# Tuning a nanobody against a TPM domain protein

The target was a TPM domain-containing protein from the bacterium Hymenobacter lapidarius, possibly just one domain of it. Its binding site combined strands with neighbouring helices. We have no binding measurements here: every structure and outcome is a computed prediction.

Target sequence: MMGLARRSGGDPLQHDPRILATLMQSLEASLQDVKRVLVYVCDQSDGKQEYRHKLFGLWFQRHNAGRFVRHVVAAANGLYASVIYSKNNPFTSELEDSLPELTNKINQ

Starting nanobody, numbered sequentially rather than by an antibody scheme: QVQLVESGGGLVQAGGSLRLSCAASGRTRSISEMGWFRQAPGKEREFVAAINLWIPITYYADSVKGRFTISRDNAKNTVYLQMNSLKPEDTAVYYCAASRQSPYYPSESDVDYWGQGTQVTVSS

Here is the predicted structure of the unmutated complex.
Amino acid sequence: MMGLARRSGGDPLQHDPRILATLMQSLEASLQDVKRVLVYVCDQSDGKQEYRHKLFGLWFQRHNAGRFVRHVVAAANGLYASVIYSKNNPFTSELEDSLPELTNKINQ
Amino acid sequence: QVQLVESGGGLVQAGGSLRLSCAASGRTRSISEMGWFRQAPGKEREFVAAINLWIPITYYADSVKGRFTISRDNAKNTVYLQMNSLKPEDTAVYYCAASRQSPYYPSESDVDYWGQGTQVTVSS
Repeated sequence: MMGLARRSGGDPLQHDPRILATLMQSLEASLQDVKRVLVYVCDQSDGKQEYRHKLFGLWFQRHNAGRFVRHVVAAANGLYASVIYSKNNPFTSELEDSLPELTNKINQ
Repeated sequence: QVQLVESGGGLVQAGGSLRLSCAASGRTRSISEMGWFRQAPGKEREFVAAINLWIPITYYADSVKGRFTISRDNAKNTVYLQMNSLKPEDTAVYYCAASRQSPYYPSESDVDYWGQGTQVTVSS
């Protein structure tokens, strides 16, 4: 059974590297529990969610250092979301088996 | 655990077209993205295109955008690269690549499985 995901919203001050570093620290702290699965949804309230998605993706790729797995599960119609979990999550096989159907459900 | 087999390479005149295929076998349910890299003689291997297998997201290197189209057939566990308006600069070995995650802009470090490569040669 997958752990319940915690959403981290995007920040409108995406040009500030301290905000992205804080987000990464929050991900690291949350995922110290290797069984946990996070769902990160980019904040849509100001219409900049696509930009936040790209910036988060670039930051994550640069700073992850092989610790976490990220799947983009929504990137259309104003919704941008990722699922993130530890590379050492003991439910990795179950996640990989179930995420395609979850992604399909999210994107109906 | 996953095997990738490319086909469709060959010799073509500049301005021509080729379609590459990559069939995946084994534990393919673990793969969330597939794509293509290429390596010209004396150069580093570079990203060409990628497609998410679960949602309709594609990525292209700037050098191929508008000329190449990546697509998928999930029932066959196969991705395709349609290469149009080919230039001599596109001459390279093209490698199929697969990842167990969704990188924003794929790099070699994000690739979990590689194919053997297929030669594409574009004559002037």

The site had a strand running through Arg70 to Ala75, a helix carrying Gly57, Leu58 and Gln61, and a helical stretch with acidic Glu96 and Asp97 beside Leu99, Pro100 and Thr103. The nanobody's CDR1 loop faced the acids, CDR2 covered the Val72 and Leu99 patches, and CDR3 reached from Glu96 across the strand to Gln61. Mutations below are always in the binder, each design building on the best design so far.

## 1. p.Arg100Gln

The p.Arg100Gln variant was predicted to bind far worse. CDR3's Arg100 had formed a salt bridge with target Glu96. Neutral glutamine cannot supply that charge, which may explain why the binder could no longer be placed reliably.

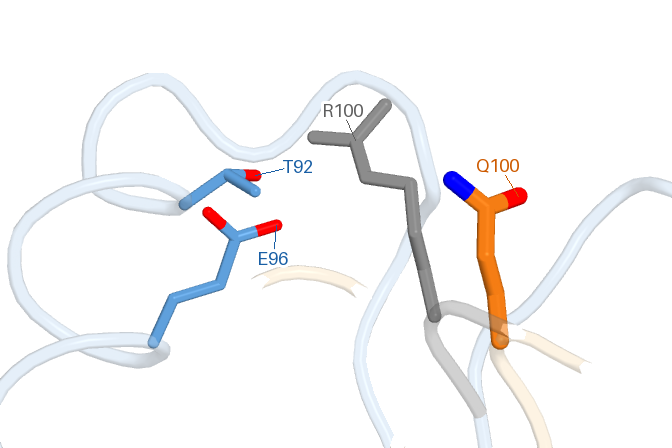
Binder p.Arg100Gln near target Thr92 and Glu96, with the old side chain gray, the new orange and the target blue. Throughout, dashed lines are the polar contacts of just the one model drawn; some don't hold up in repeat predictions, and the text doesn't count them.

## 2. p.Gln101Ser

Basically, p.Gln101Ser pushed predicted binding downward. Gln101 in CDR3 had only grazed target residues Phe68 to His71, and the shorter serine lost touch with His71. Such faint contacts hardly explain the drop.

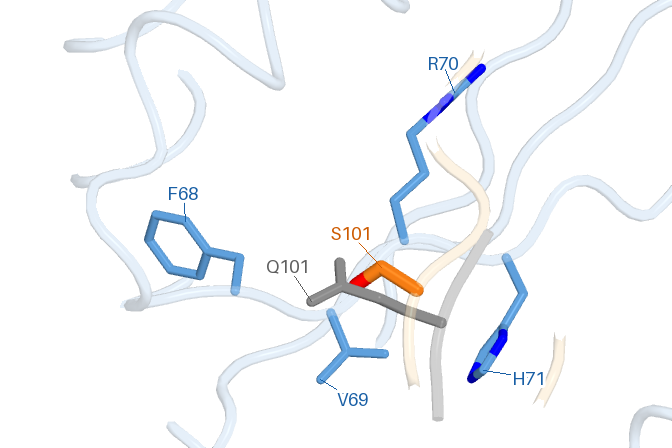
p.Gln101Ser beside target Phe68, Val69, Arg70 and His71.

## 3. p.Pro103Asn

With p.Pro103Asn in CDR3, modelled affinity rose. Proline had merely brushed target Gln61, whereas asparagine hydrogen-bonded to target Arg70. Binder Asn52 also gained a bond to the target's Val72 backbone, though binder Ser102 lost one to Arg70. Replacing rigid proline may have let the loop settle. This became the best design so far.

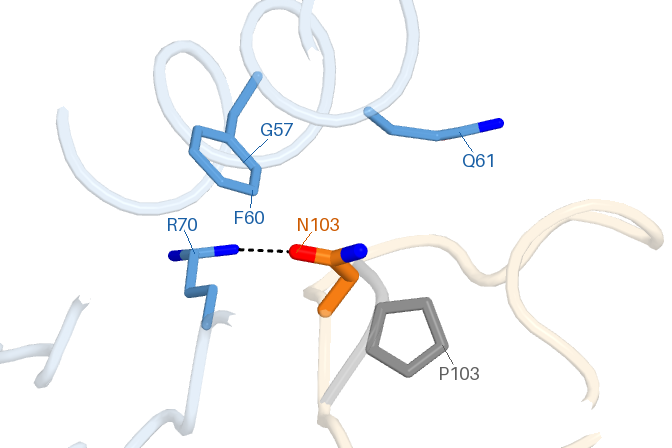
p.Pro103Asn with target Gly57, Phe60, Gln61 and Arg70.

## 4. p.Ile57Tyr, p.Tyr59Met and p.Gln101Arg

This triple variant was expected to bind far worse, and had no dependable placement. In CDR2, Ile57 had rested against target Ala75 and Tyr59 had skimmed Val72. Gln101 had by now been contacting target Val69 and bonding to the Arg70 backbone. No single mutation could be blamed.

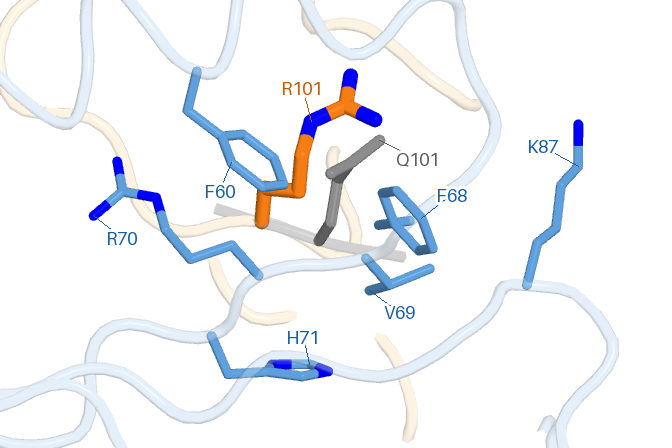
p.Gln101Arg near target Phe68, Val69, Arg70 and His71.

## 5. p.Ile55Val

Trimming CDR2 with p.Ile55Val nudged the prediction the same way as design 3: binding went up. Valine kept isoleucine's contacts with target Val72 and Val73, and met Ala75 instead of Ala74. Binder Ser102 settled against the strand and Asp110 bonded to target Gln61, although binder Ser32, Asn52 and Asn103 lost hydrogen bonds. The smaller hydrophobe perhaps allowed a closer fit, and it was kept.

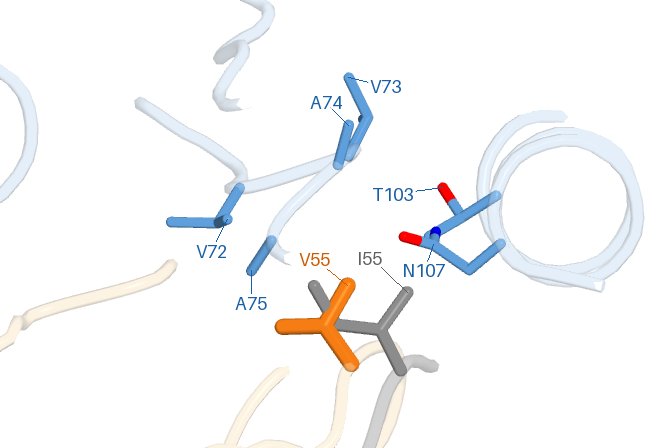
p.Ile55Val beside target Val72 to Ala75.

## 6. p.Ser32Ala

When p.Ser32Ala went into CDR1, computed affinity roughly held. Both small side chains sat at the edge of target His71, so the hydroxyl seemed dispensable here. Serine stayed.

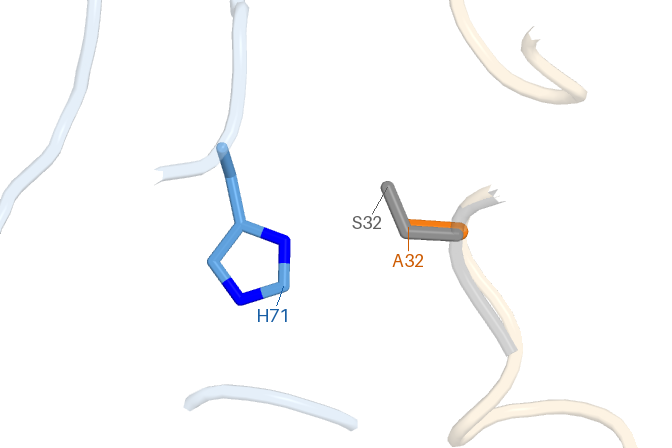
p.Ser32Ala next to target His71.

## 7. p.Ser32Arg, p.Gln101Asn and p.Tyr105Trp

With these three mutations, the interface was predicted to be far weaker. Ser32 had been near target His71, Gln101 had bonded to the Arg70 backbone, and CDR3's Tyr105 backbone had bonded to Gln61. The new complex was too uncertain to show which change mattered.

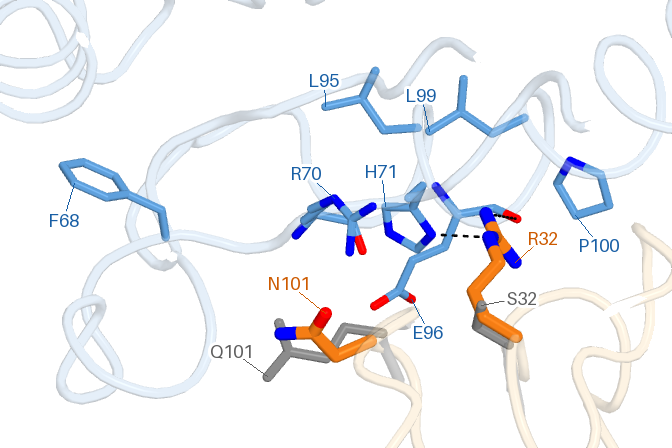
p.Gln101Asn and p.Ser32Arg near target Arg70, His71 and Glu96.

## 8. p.Asn103Lys

p.Asn103Lys sent predicted binding sharply downward, leaving no trustworthy placement. Asn103 had been only lightly touching target Gln61. A long, positive lysine may have been unwelcome within reach of target Arg70.

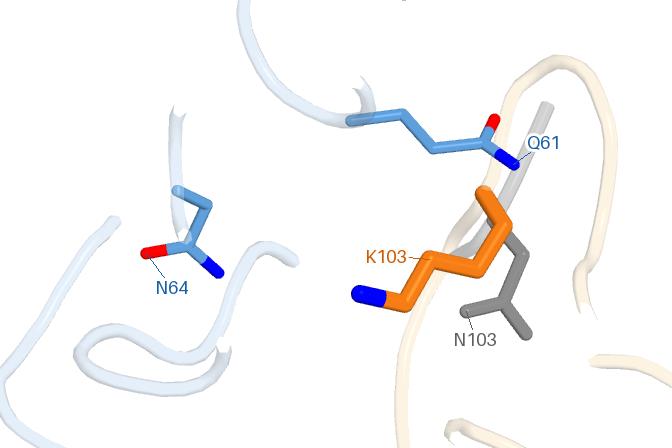
p.Asn103Lys near target Gln61 and Asn64.

## 9. p.Tyr105Gly

With p.Tyr105Gly, modelled affinity fell steeply. The backbone hydrogen bond to target Gln61 faded to a passing contact. Glycine has the same backbone groups but is much more flexible, so tyrosine probably helped hold the loop in position.

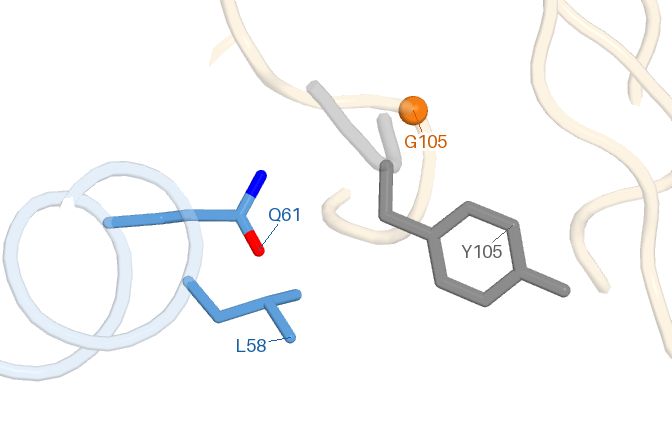
p.Tyr105Gly beside target Leu58 and Gln61.

## 10. p.Val55Asn

The p.Val55Asn variant was computed to bind worse. Asparagine bonded to the target's Val72 backbone and still met Ala75, but gave up valine's packing against Val72 and Val73. A hydrogen bond apparently could not replace hydrophobic cover on this strand.

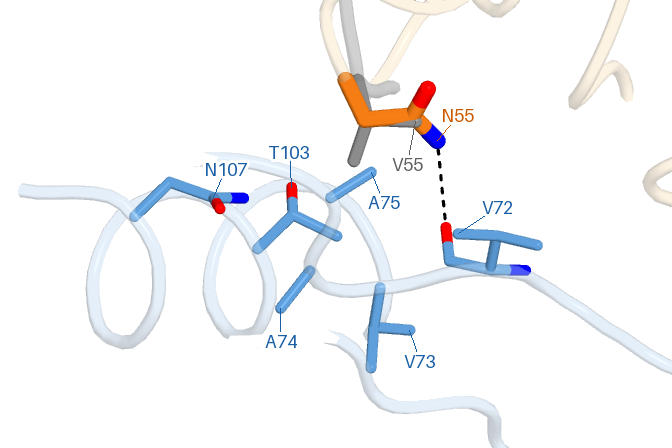
p.Val55Asn along target Val72 to Ala75.

## 11. p.Ser32Tyr

Basically, p.Ser32Tyr drove expected binding far down. The ring pressed against target His71, which serine had only skirted. However, binder Trp54 lost His71 and Leu99, and binder Arg27 lost its salt bridge to Asp97. The extra bulk seemed to displace useful neighbours.

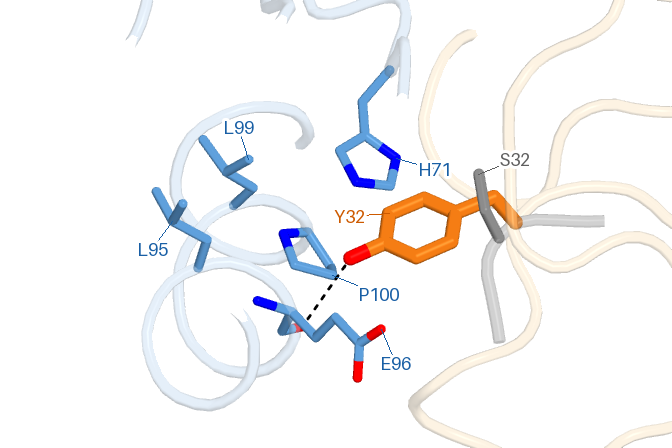
p.Ser32Tyr with target His71, Glu96, Leu99 and Pro100.

## 12. p.Tyr104Leu

When p.Tyr104Leu went into CDR3, predicted affinity dropped a long way. Tyrosine had lain against target Lys54, Gly57 and Leu58, while leucine made no lasting contact. Binder Gln101 and Asp110 also lost hydrogen bonds, despite new backbone bonds elsewhere in the loop. Branched leucine perhaps fitted this helix face poorly.

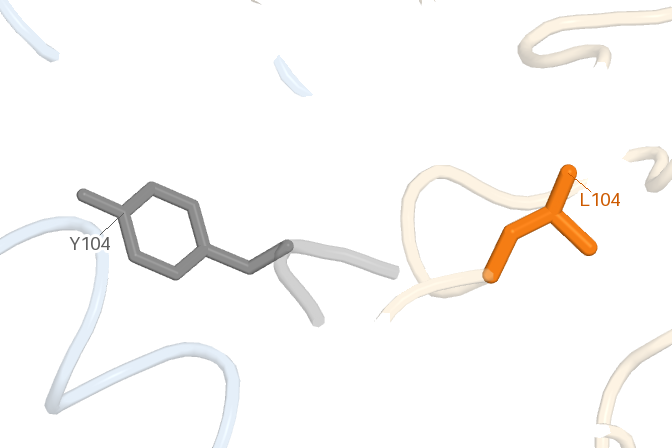
p.Tyr104Leu, with the old binder laid onto the new pose and no target residue near enough to draw.

## 13. p.Arg29Asn, p.Trp54Leu and p.Tyr104Ala

This triple variant was predicted to bind better. In CDR1, Asn29 stayed on the fringe of the target's acids, as Arg29 had by then. In CDR2, Leu54 kept tryptophan's contacts with target Leu99, Pro100 and Thr103 but released His71, which now hydrogen-bonded to binder Ser32.

Ala104 gave up target Lys54, kept Gly57 and Leu58, and added a backbone bond to Gln61. Smaller side chains may have let the loops sit closer, though no one mutation could take the credit. All three were carried forward.

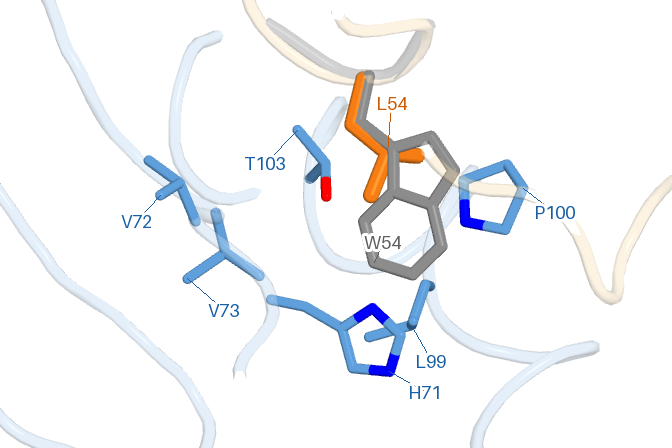
p.Trp54Leu among target His71, Leu99, Pro100 and Thr103.

## 14. p.Ser32Leu

p.Ser32Leu pushed modelled binding steeply downward. Leucine traded serine's hydrogen bond to target His71 for packing, and the whole binder shifted. CDR2 found new contacts, but binder Arg27 lost target Ser93 and Glu96. As with tyrosine, there seemed to be too little room.

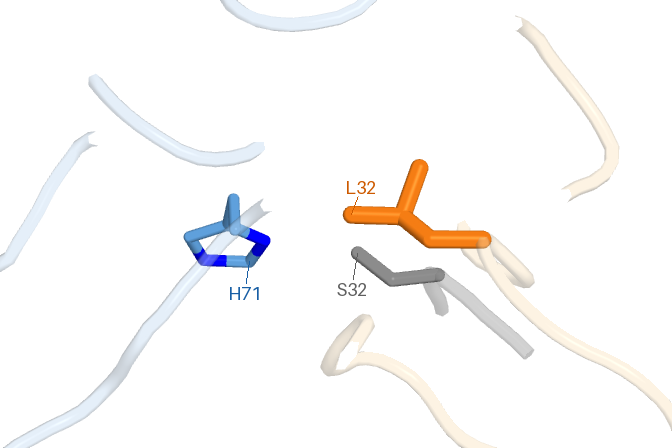
p.Ser32Leu next to target His71.

## 15. p.Ala104Phe

With p.Ala104Phe, computed affinity fell. The ring reached target Lys54 as well as Gly57 and Leu58, but the backbone bond to Gln61 disappeared. Alanine's close approach was apparently worth more than the extra surface.

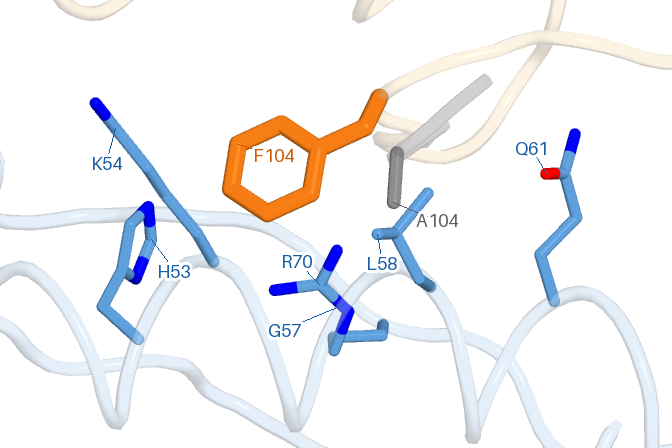
p.Ala104Phe with target Lys54, Gly57, Leu58 and Gln61.

## 16. p.Pro106Leu, p.Ser107Arg and p.Val111Ile

This CDR3 variant was expected to bind about the same. Positions 106 and 111 had no stable target contact before or after, and 107 only grazed target Gln61. Binder Gln101 and Asn103 gained hydrogen bonds without a clear benefit, and the mutations were not kept.

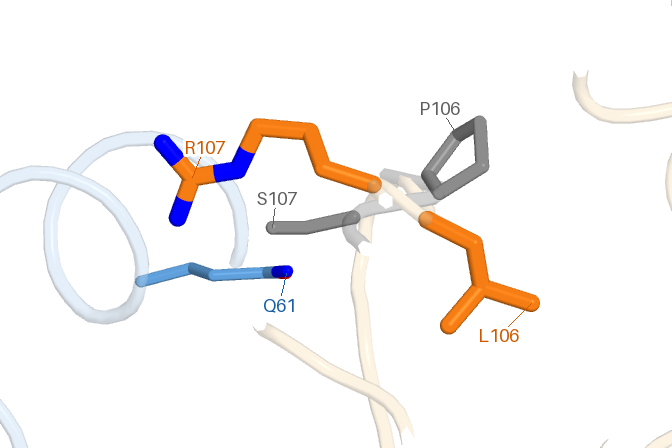
p.Ser107Arg and p.Pro106Leu near target Gln61.

## 17. p.Val55Pro, p.Arg100Leu and p.Tyr105Trp

Together, these pushed predicted binding far downward, and the binder's position became unreliable. Val55 had covered target Val72 to Ala75, Arg100 had paired with Glu96, and Tyr105 had held Leu58 and Gln61. Design 1 suggested that losing the arginine could have been enough, but the others may have contributed.

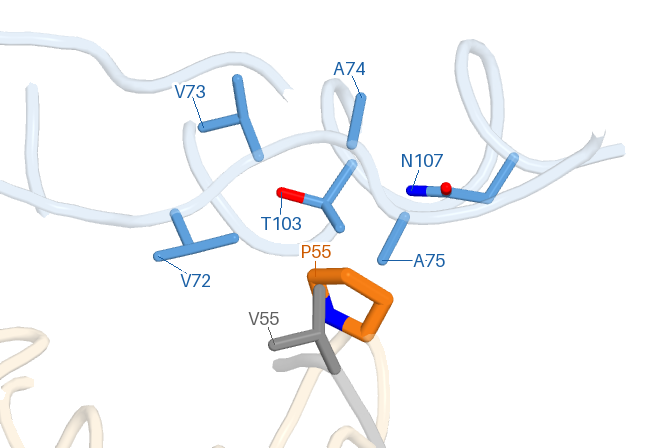
p.Val55Pro beside target Val72 to Ala75.

## 18. p.Asn29Phe, p.Leu54Gly and p.Ser107Met

When these went into the binder, modelled affinity declined. Phe29 gained packing against target Asp97, and Met107 stayed as peripheral as serine. Gly54 abandoned target Leu99 and Pro100, only brushing Thr103, and binder Ser32 lost its bond to His71. Uncovering the hydrophobic patch was a plausible cause, though it was not tested alone.

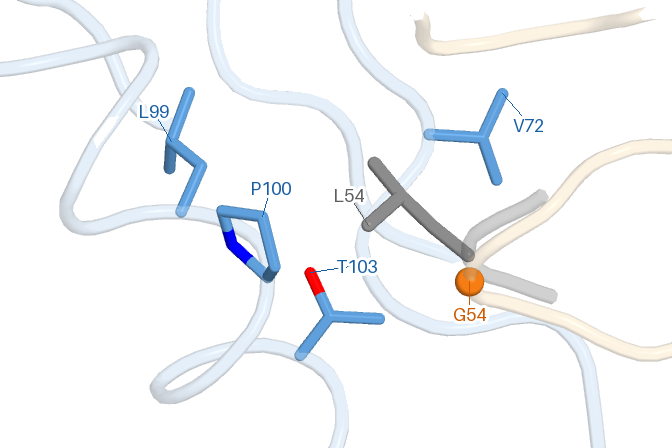
p.Leu54Gly near target Leu99, Pro100 and Thr103.

## The best design

Design 13 finished on top, carrying p.Arg29Asn, p.Trp54Leu, p.Ile55Val, p.Pro103Asn and p.Tyr104Ala. It was predicted to bind far better than the start, with a confidently modelled interface.

Final sequence: QVQLVESGGGLVQAGGSLRLSCAASGRTNSISEMGWFRQAPGKEREFVAAINLLVPITYYADSVKGRFTISRDNAKNTVYLQMNSLKPEDTAVYYCAASRQSNAYPSESDVDYWGQGTQVTVSS

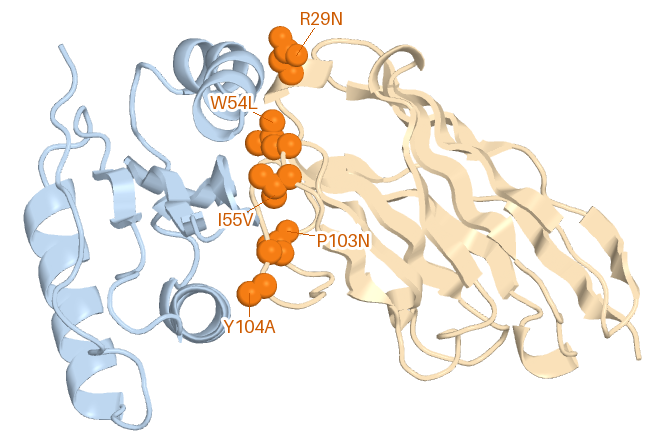
The final complex, with the target pale blue, the binder pale orange and the side chains that differ from the start as orange spheres.

## What this target wants from a binder

The predictions favored positive charge facing target Glu96 and Asp97, supplied by binder Arg100 and Arg27, although Arg27 was never varied. They also favored modest hydrophobes in CDR2: Leu54 over target Leu99 and Pro100, and Val55 and Ile57 along the stretch from Val72 to Ala75.

In CDR3, binder Ser102 hydrogen-bonded to the target strand's backbone, while Asp110 and the backbones of Ala104 and Tyr105 held target Gln61. The predictions preferred glutamine at binder position 101, asparagine at 103, alanine at 104 and tyrosine at 105, plus something small at 32 beside target His71.

They argued against neutralizing binder position 100, or placing bulk at 32, asparagine at 55, lysine at 103, leucine or phenylalanine at 104, or glycine at 105. A new contact often came at the cost of others, and the favored designs were those whose loops fitted together across the whole site.